The target is a bacterial TfoX N-terminal domain-containing protein.

Target sequence: MPYDEQLARRVRPLMALRRGFSEKKMFGGVAYFLDGNLCVGVSKDSLIVRVGLDAYEAALREPHVTTFGPVKRVMRGWVLVCPGGLEQLGSIRSWVERGVEFVETLPPK

Starting antibody Fv, numbered sequentially along each chain: VH: QVQLQQSGPRLVRPSQTLSLTCAISGDSVTNSKVDWSWIRQSPSRGLEWLGRTYYKIRWKNYYAVSVKSRITVNPDTSRNQFTLQLNSVTPEDTALYYCARLESRTDYPTEFAYWGQGTLVTVSS VL: QSALTQPASVSGSPGQSITISCTGTSSDPETMNYLSWYQQHPDKAPKVLLYDATKRASGVSSRFSGSKSGNTASLTISGLQAEDQADYHCSSLAEGNQHVFGGGTKLTVL

Structure prediction before any mutation:
Amino acid sequence: MPYDEQLARRVRPLMALRRGFSEKKMFGGVAYFLDGNLCVGVSKDSLIVRVGLDAYEAALREPHVTTFGPVKRVMRGWVLVCPGGLEQLGSIRSWVERGVEFVETLPPK
Amino acid sequence: QVQLQQSGPRLVRPSQTLSLTCAISGDSVTNSKVDWSWIRQSPSRGLEWLGRTYYKIRWKNYYAVSVKSRITVNPDTSRNQFTLQLNSVTPEDTALYYCARLESRTDYPTEFAYWGQGTLVTVSS
Amino acid sequence: QSALTQPASVSGSPGQSITISCTGTSSDPETMNYLSWYQQHPDKAPKVLLYDATKRASGVSSRFSGSKSGNTASLTISGLQAEDQADYHCSSLAEGNQHVFGGGTKLTVL
């Protein structure tokens, strides 16, 4: 399977009603945008979150959070939240809101 | 105190363009925390959202699917107002038209908190 | 998302409580979080009563309260008064940056 469709069904409703929402298949999964800026996505069993450079190192220290991107070209400001970090009710919403908070500081594309 | 003042009633012939203006006092049309909206009401369809515009770095428009091919909502920053233009009208477009300010709490549009007084538009030959 | 469904009419006597329902589809349960309620007297523009399903707008009497469960939101009017006789509308966001209204409910105070 290219990505966890159940996870995507839980994430998409948290994004779909926001001003500027759009979606695109990418990274072997699905990505959700606000005003042309990628905010969150689903890749395999994990949630991609754009937290931005200022929050990046702190986010990486949280349990079940790893880098995003190829080993030699890690995308700074982006994290993967592995399934353990998505288990509790409200965890997905909390991570989505962190991505939204950062992306709302960006100019539209 | 926010107030929305619409143009008066309009009689419009079929196939022509319906145009309405909503003047804003107590707020700016560029307020990024709100959307400026048009809604109409008829006995057969009840309340029907038509479209909205909002400003965040640039202007964005969203239109109801049912009228998307015929509608334009235009802000006018110099006059602090916004307009509705609905092209190619038919008698089915006869309705009471309202402008409204739609609140966008945490970037979700939520409620139409302020409404204009309404403008009855009749489309008839 | 599809339409919001309201009963066409409800009635009650002064002093009683009444409830008006607004039901969406199960395919988008998040829309119930952003549901708003409006009161409309004859020949007047709608007036917002509630937003975010349960929160009262500024200046709205505590006799108006909201709740939600699943795909259904409810407006409750307690201590019914003659001036509560009006049309009541629910509204919510829908996918594609759309906004939908229920069909409206006429409240008659007997």
């Amino acid at each position: 399977m290219p990505y966890d469709e159940q996870l995507a069904r839980r994430v998409r409703p948290l994004m779909a009603l926001r001003r500027g929402f759009s979606e695109k298949k990418m990274f072997g999964g699905v990505a959700y945008f606000l005003d042309g800026n990628l905010c969150v996505g689903v890749s395999k069993d994990s949630l991609i979150v754009r937290v931005g450079l200022d929050a990046y190192e702190a986010a990486l220290r949280e349990p079940h959070v790893t880098t995003f991107g190829p080993v030699k070209r890690v995308m700074r400001g982006w994290v993967l939240v592995c399934p353990g970090g998505l288990e509790q009710l409200g965890s997905i919403r909390s991570w989505v809101e962190r991505g939204v908070e950062f992306v709302e500081t960006l100019p539209p594309k | 105190q926010v107030q929305l003042q619409q143009s008066g009633p309009r009689l419009v012939r079929p196939s022509q363009t319906l145009s309405l203006t909503c003047a804003i006092s107590g707020d700016s049309v560029t307020n990024s925390k709100v959307d400026w909206s048009w809604i109409r009401q008829s006995p057969s369809r009840g309340l029907e959202w038509l479209g909205r515009t909002y400003y965040k770095i640039r202007w964005k428009n969203y239109y109801a699917v049912s009228v998307k091919s015929r509608i334009t909502v235009n802000p006018d920053t110099s006059r602090n107002q916004f307009t509705l233009q609905l092209n190619s009208v038919t008698p089915e477009d006869t309705a009471l038209y309202y402008c409204a300010r739609l609140e966008s709490r945490t970037d979700y549009p939520t409620e139409f908190a302020y409404w204009g007084q309404g403008t009855l538009v009749t489309v008839s030959s | 998302q599809s339409a919001l469904t309201q009963p066409a009419s409800v009635s009650g006597s002064p002093g009683q409580s009444i409830t008006i329902s607004c039901t969406g589809t199960s395919s988008d349960p998040e829309t119930m979080n952003y549901l708003s309620w409006y009161q409309q007297h004859p020949d007047k523009a709608p007036k917002v009563l509630l937003y975010d399903a349960t929160k009262r707008a500024s200046g709205v009497s505590s006799r108006f309260s909201g709740s939600k469960s699943g795909n259904t939101a409810s407006l409750t009017i307690s201590g019914l008064q003659a001036e509560d006789q009006a049309d009541y509308h629910c509204s919510s966001l829908a996918e594609g940056n759309q906004h939908v209204f229920g069909g409206g409910t006429k409240l008659t105070v007997l």

All structures and outcomes here are computed predictions, not measurements, and real binding may differ.

## Design 1

Q: VH Ile57 rests against target Pro107 and Pro108. Does changing Ile57 to Val outperform the starting design, our first incumbent?

A: No, predicted binding is alike, so Ile stays. The shorter Val reaches only Pro108. The salt bridge from VH Lys56 to target Glu104 and the hydrogen bond from VH Tyr108 to target Leu14 also disappear, apparently at little cost.

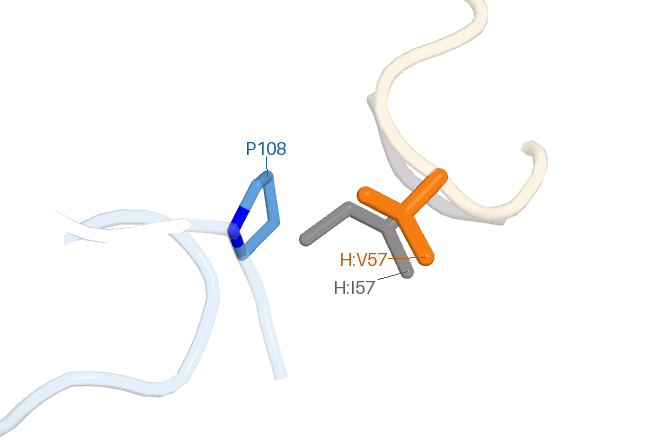
VH Ile57 to Val beside target Pro108, with the old side chain in gray overlaid on the new pose, the new one in orange and the target in blue. Dashes in these pictures mark polar contacts in a single prediction; only those that persist from model to model count as bonds in the text.

## Design 2

Q: VH Thr106 has no steady target contact. Would Thr106 to Trp make a stronger or weaker candidate?

A: Weaker, the prediction suggests. No reliable pose emerges to explain it, though this loop may lack room for a large ring.

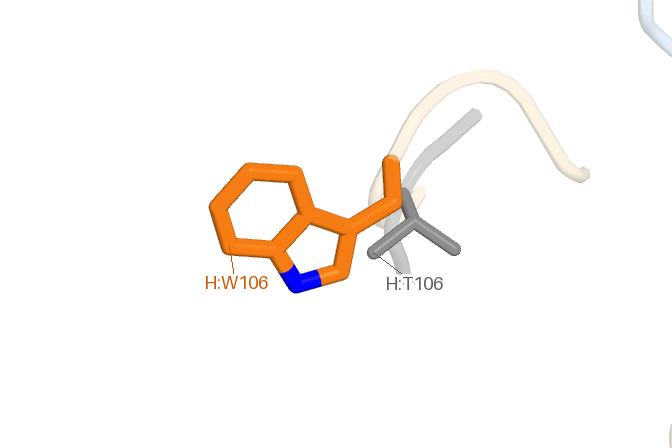
VH Thr106 to Trp, with no target residue near enough to show.

## Design 3

Q: VH Ser32 hydrogen-bonds through its backbone to target Arg19. Would you keep Ser32 to Met or drop it?

A: Either way; predicted binding hardly shifts, and Ser stays. Met makes the same bond, which probably explains the tolerance, although VH Tyr108 loses its bond to target Leu14.

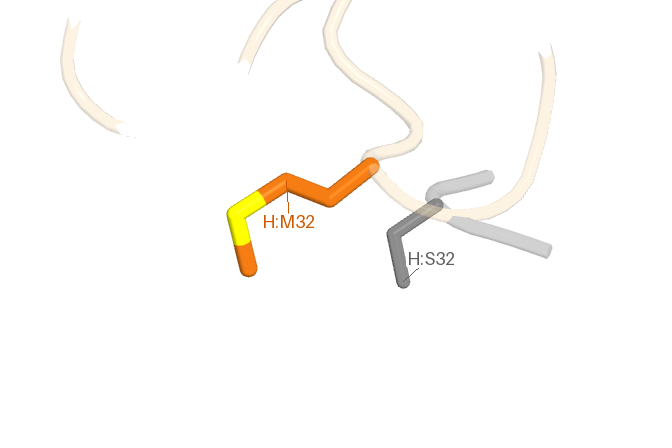
VH Ser32 to Met, with no target residue close enough to draw.

## Design 4

Q: VH Lys60 grazes target Asp35, while VL Asn97 brushes target Arg18, Gly20 and Phe21. Imagine changing Lys60 to Trp and Asn97 to Thr. How would affinity compare?

A: Predicted affinity is far lower than the incumbent's, with no dependable pose. Added bulk, lost charge or the missing amide could be responsible; neither change is tested alone.

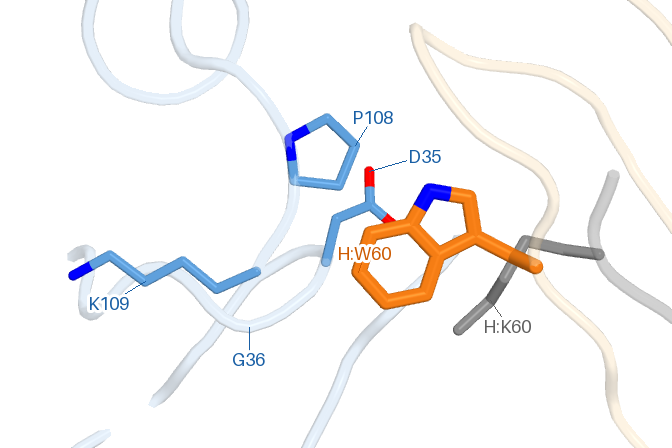
VH Lys60 to Trp near target Asp35, Gly36, Pro108 and Lys109.

## Design 5

Q: VH Tyr54 lies against target Arg19, and VH Ile57 against target Pro107 and Pro108. Does Tyr54 to Asp with Ile57 to Arg outperform the incumbent?

A: No, it is predicted to underperform badly, and its placement is uncertain. Both changes put charges where uncharged side chains packed, so either could hurt.

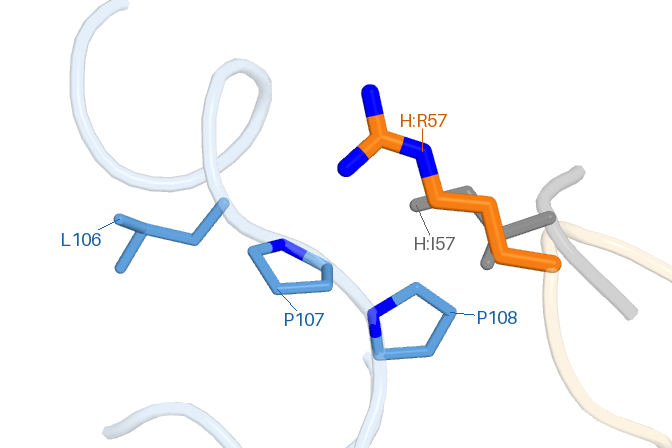
VH Ile57 to Arg near target Leu106, Pro107 and Pro108.

## Design 6

Q: VH Tyr108 packs against target Leu17 and Arg18 and hydrogen-bonds to Arg18 and the target's Leu14 backbone. Would Tyr108 to Asn, plus VH Tyr54 to Asn beside target Arg19, make a stronger or weaker candidate?

A: Much weaker, as modelled, and without a trustworthy pose. Asn can form hydrogen bonds but probably cannot replace a ring's reach and surface. Each change's share is unknown.

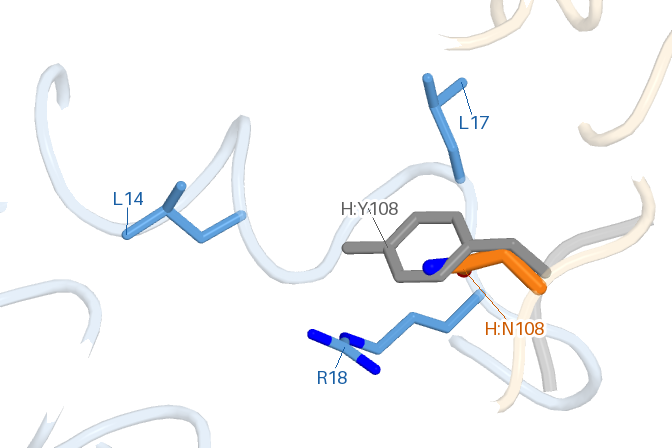
VH Tyr108 to Asn, overlaid on the incumbent's pose near target Leu14, Leu17 and Arg18.

## Design 7

Q: VH Tyr54 contacts target Arg19, and VL Leu93 contacts target Leu17. Would you keep or drop Tyr54 to Gln with Leu93 to Val?

A: Drop it; predicted binding suffers greatly. The pose is unresolved. Both side chains shrink, so lost packing at either site is plausible.

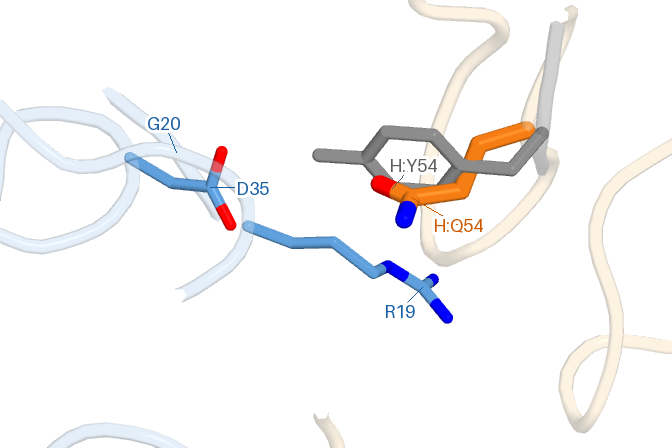
VH Tyr54 to Gln, overlaid on the incumbent's pose near target Arg19, Gly20 and Asp35.

## Design 8

Q: Imagine changing only VH Tyr54 to Arg, replacing the ring against target Arg19. How would affinity compare?

A: Expected affinity is far lower, again without a reliable pose. This isolates position 54. Arg may repel Arg19, but loss of the ring would also fit the designs carrying Asp, Asn and Gln here.

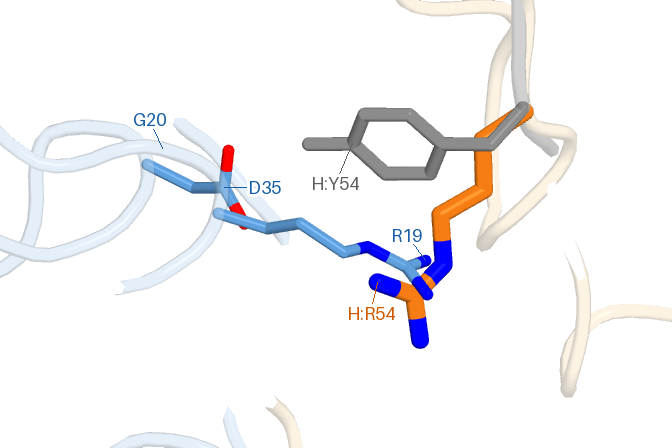
VH Tyr54 to Arg, overlaid on the incumbent's pose near target Arg19, Gly20 and Asp35.

## Design 9

Q: VH Arg52 only skims target Arg19. Does Arg52 to Tyr outperform the incumbent?

A: No, it underperforms by a wide computed margin and cannot be placed confidently. So faint a contact does not explain the loss; Arg52 may support the surrounding loops.

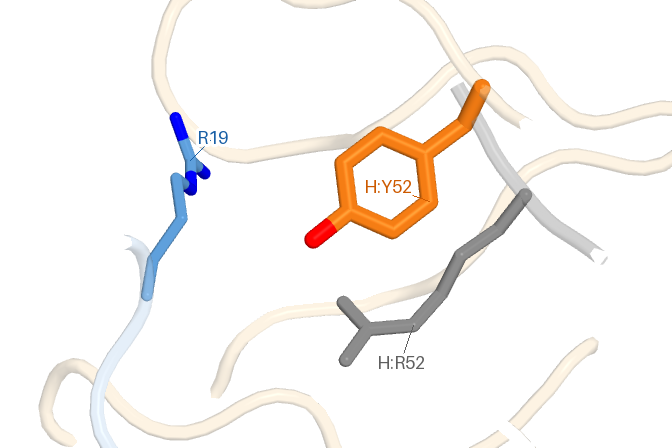
VH Arg52 to Tyr beside target Arg19.

## Design 10

Q: Would VH Arg52 to Leu, at the fringe of target Arg19, plus VH Ile57 to Leu, against target Pro107 and Pro108, make a stronger or weaker candidate?

A: Far weaker in the prediction, with no settled pose. Losing Arg52 is the likelier cause, since replacing it alone hurts and position 57 tolerates Val, but Leu57 may contribute.

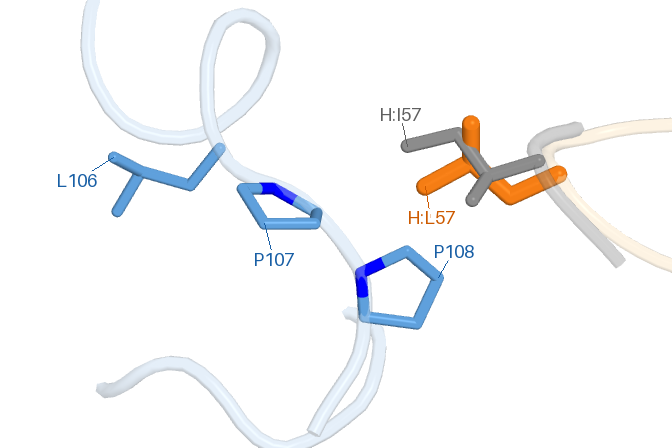
VH Ile57 to Leu near target Leu106, Pro107 and Pro108.

## Design 11

Q: VL Thr31 scarcely reaches target Leu17. Would you keep Thr31 to Arg or drop it?

A: Keep it; predicted binding improves, and this becomes the incumbent. Arg packs against Leu17, probably helped by its longer hydrocarbon stem. VH Lys56 now meets target Pro108, and VL Asn97 replaces VH Tyr62 in hydrogen-bonding to the target's Gly20 backbone.

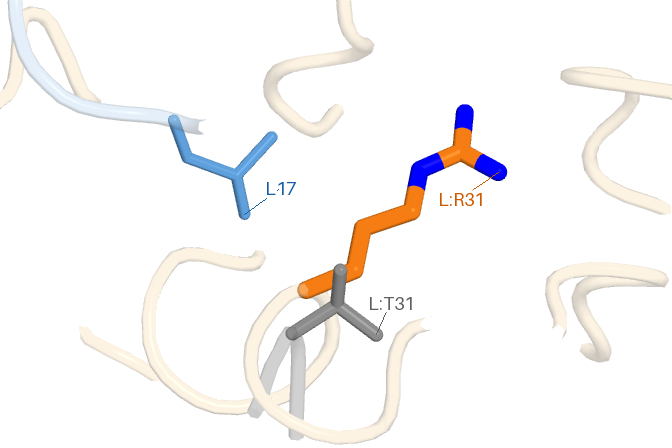
VL Thr31 to Arg beside target Leu17.

## Design 12

Q: VH Asp107 presses against the similarly charged target Glu104 and shares a backbone hydrogen bond with target Arg19. Imagine changing only Asp107 to Ser. How would affinity compare?

A: Modelled affinity is higher, so Ser is carried forward. It retains both contacts while packing against and hydrogen-bonding to target Arg18, which also gains a bond from the VH Thr106 backbone. Relief of charge repulsion likely helps.

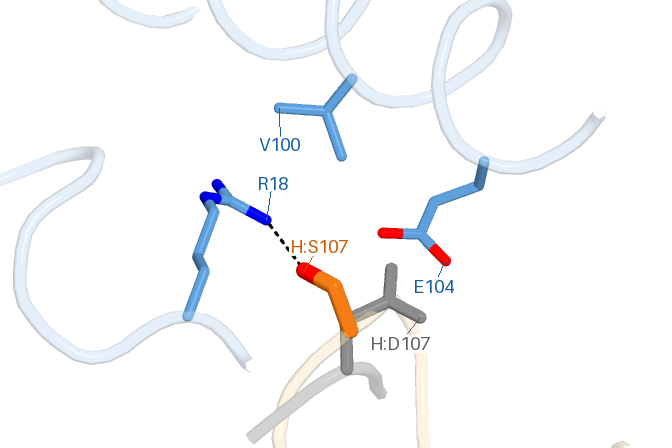
VH Asp107 to Ser among target Arg18, Val100 and Glu104.

## Design 13

Q: VH Ser104 hydrogen-bonds to target Arg19. Does Ser104 to Gly outperform the incumbent?

A: No, they are predicted to perform alike, and Ser stays. Gly makes no lasting target contact, while VL Asn97 gains packing against target Gly20. The hydroxyl seems dispensable.

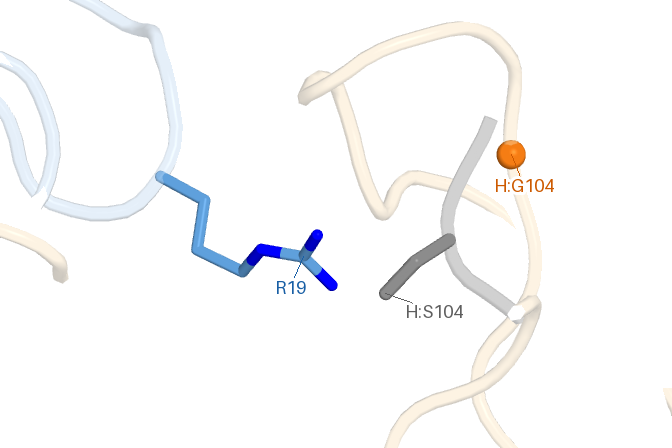
VH Ser104 to Gly beside target Arg19.

## Design 14

Q: VL Leu93 sits against target Leu17. Would Leu93 to Pro make a stronger or weaker candidate?

A: Stronger, as computed, making this the incumbent. Pro keeps the Leu17 contact. The VH Ser32 backbone bonds to target Arg19 and VL Asn97 packs against target Gly20, though VH Ser107 stops packing against target Arg18. Proline's rigidity may steady the loop.

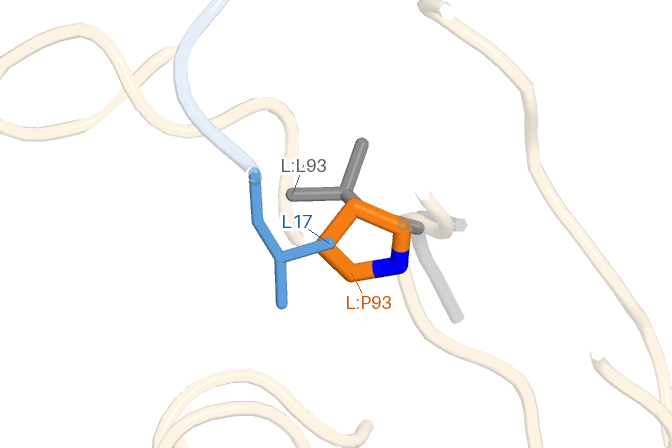
VL Leu93 to Pro beside target Leu17.

## Design 15

Q: VL Pro93 now touches target Leu17. Would you keep Pro93 to Ala or drop it?

A: Either way; expected binding is about level, and Pro stays. Ala only grazes Leu17, and hydrogen bonds to target Arg18 and Leu14 are lost. New contacts may compensate: VL Glu95 with target Leu17, VH Pro109 with target Arg18, and VH Ser107 with target Glu104. Since Ala matches Pro, compactness may matter more than rigidity.

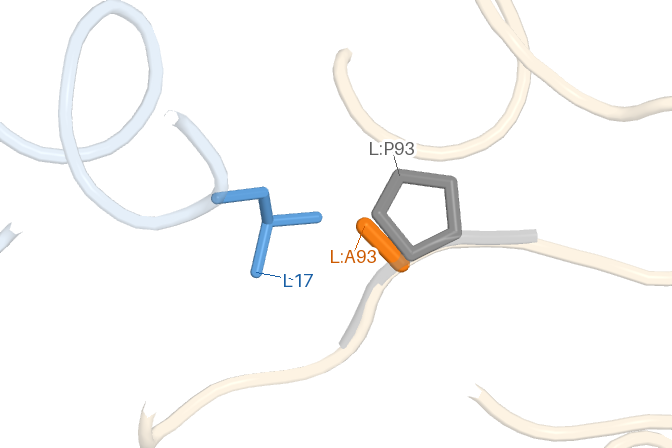
VL Pro93 to Ala beside target Leu17.

## Design 16

Q: In the incumbent, VH Ser104 packs against target Arg19, and VL Leu35 has no persistent target contact. Imagine changing Ser104 to Val and Leu35 to Val. How would affinity compare?

A: Predicted affinity is higher, and both changes are kept. Val104 lies against Arg19, Val35 still lacks steady contact, VH Ser107 regains its packing with target Arg18, and VL Asn97 loses its packing with target Gly20. Val104 may offer better nonpolar surface, or Val35 may help indirectly; their effects cannot be separated.

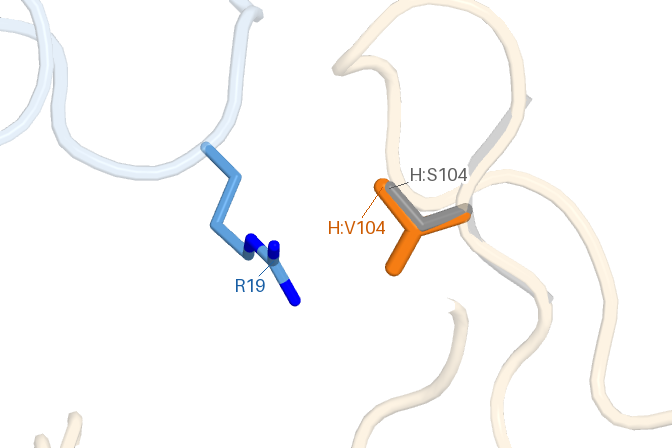
VH Ser104 to Val beside target Arg19.

## What the predictions favor

Design 16 is the overall best, with far better predicted binding than the start. It carries VH Ser104 to Val and Asp107 to Ser, plus VL Thr31 to Arg, Leu35 to Val and Leu93 to Pro.

Final sequence: VH: QVQLQQSGPRLVRPSQTLSLTCAISGDSVTNSKVDWSWIRQSPSRGLEWLGRTYYKIRWKNYYAVSVKSRITVNPDTSRNQFTLQLNSVTPEDTALYYCARLEVRTSYPTEFAYWGQGTLVTVSS VL: QSALTQPASVSGSPGQSITISCTGTSSDPERMNYVSWYQQHPDKAPKVLLYDATKRASGVSSRFSGSKSGNTASLTISGLQAEDQADYHCSSPAEGNQHVFGGGTKLTVL

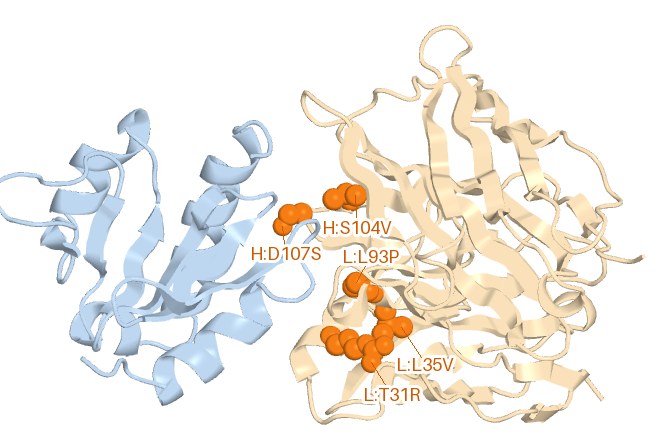
The final complex, with the target pale blue, the binder pale orange and the changed side chains as orange spheres.

The predictions favor a binder that encloses the target's Leu17, Arg18 and Arg19 loop. Arg19 takes an aromatic ring at VH 54, a salt bridge from VH Asp35, and packing from VH Val104 and Pro109. Arg18 pairs with VH Tyr108 and a small, neutral, polar side chain at VH 107. Leu17 suits that same tyrosine, a long side chain at VL 31 and a compact one at VL 93. Around this core, VH Lys56 pairs with target Asp35 and Glu104, VL Glu30 with target Arg93, and VL Glu95 with target Arg12.

The predictions argue against replacing VH Tyr54 or Arg52, putting Trp at VH 106, or leaving a negative charge beside target Glu104. Preserving VH Tyr108, VH Lys60 and VL Asn97 also looks prudent, although that evidence comes only from paired changes.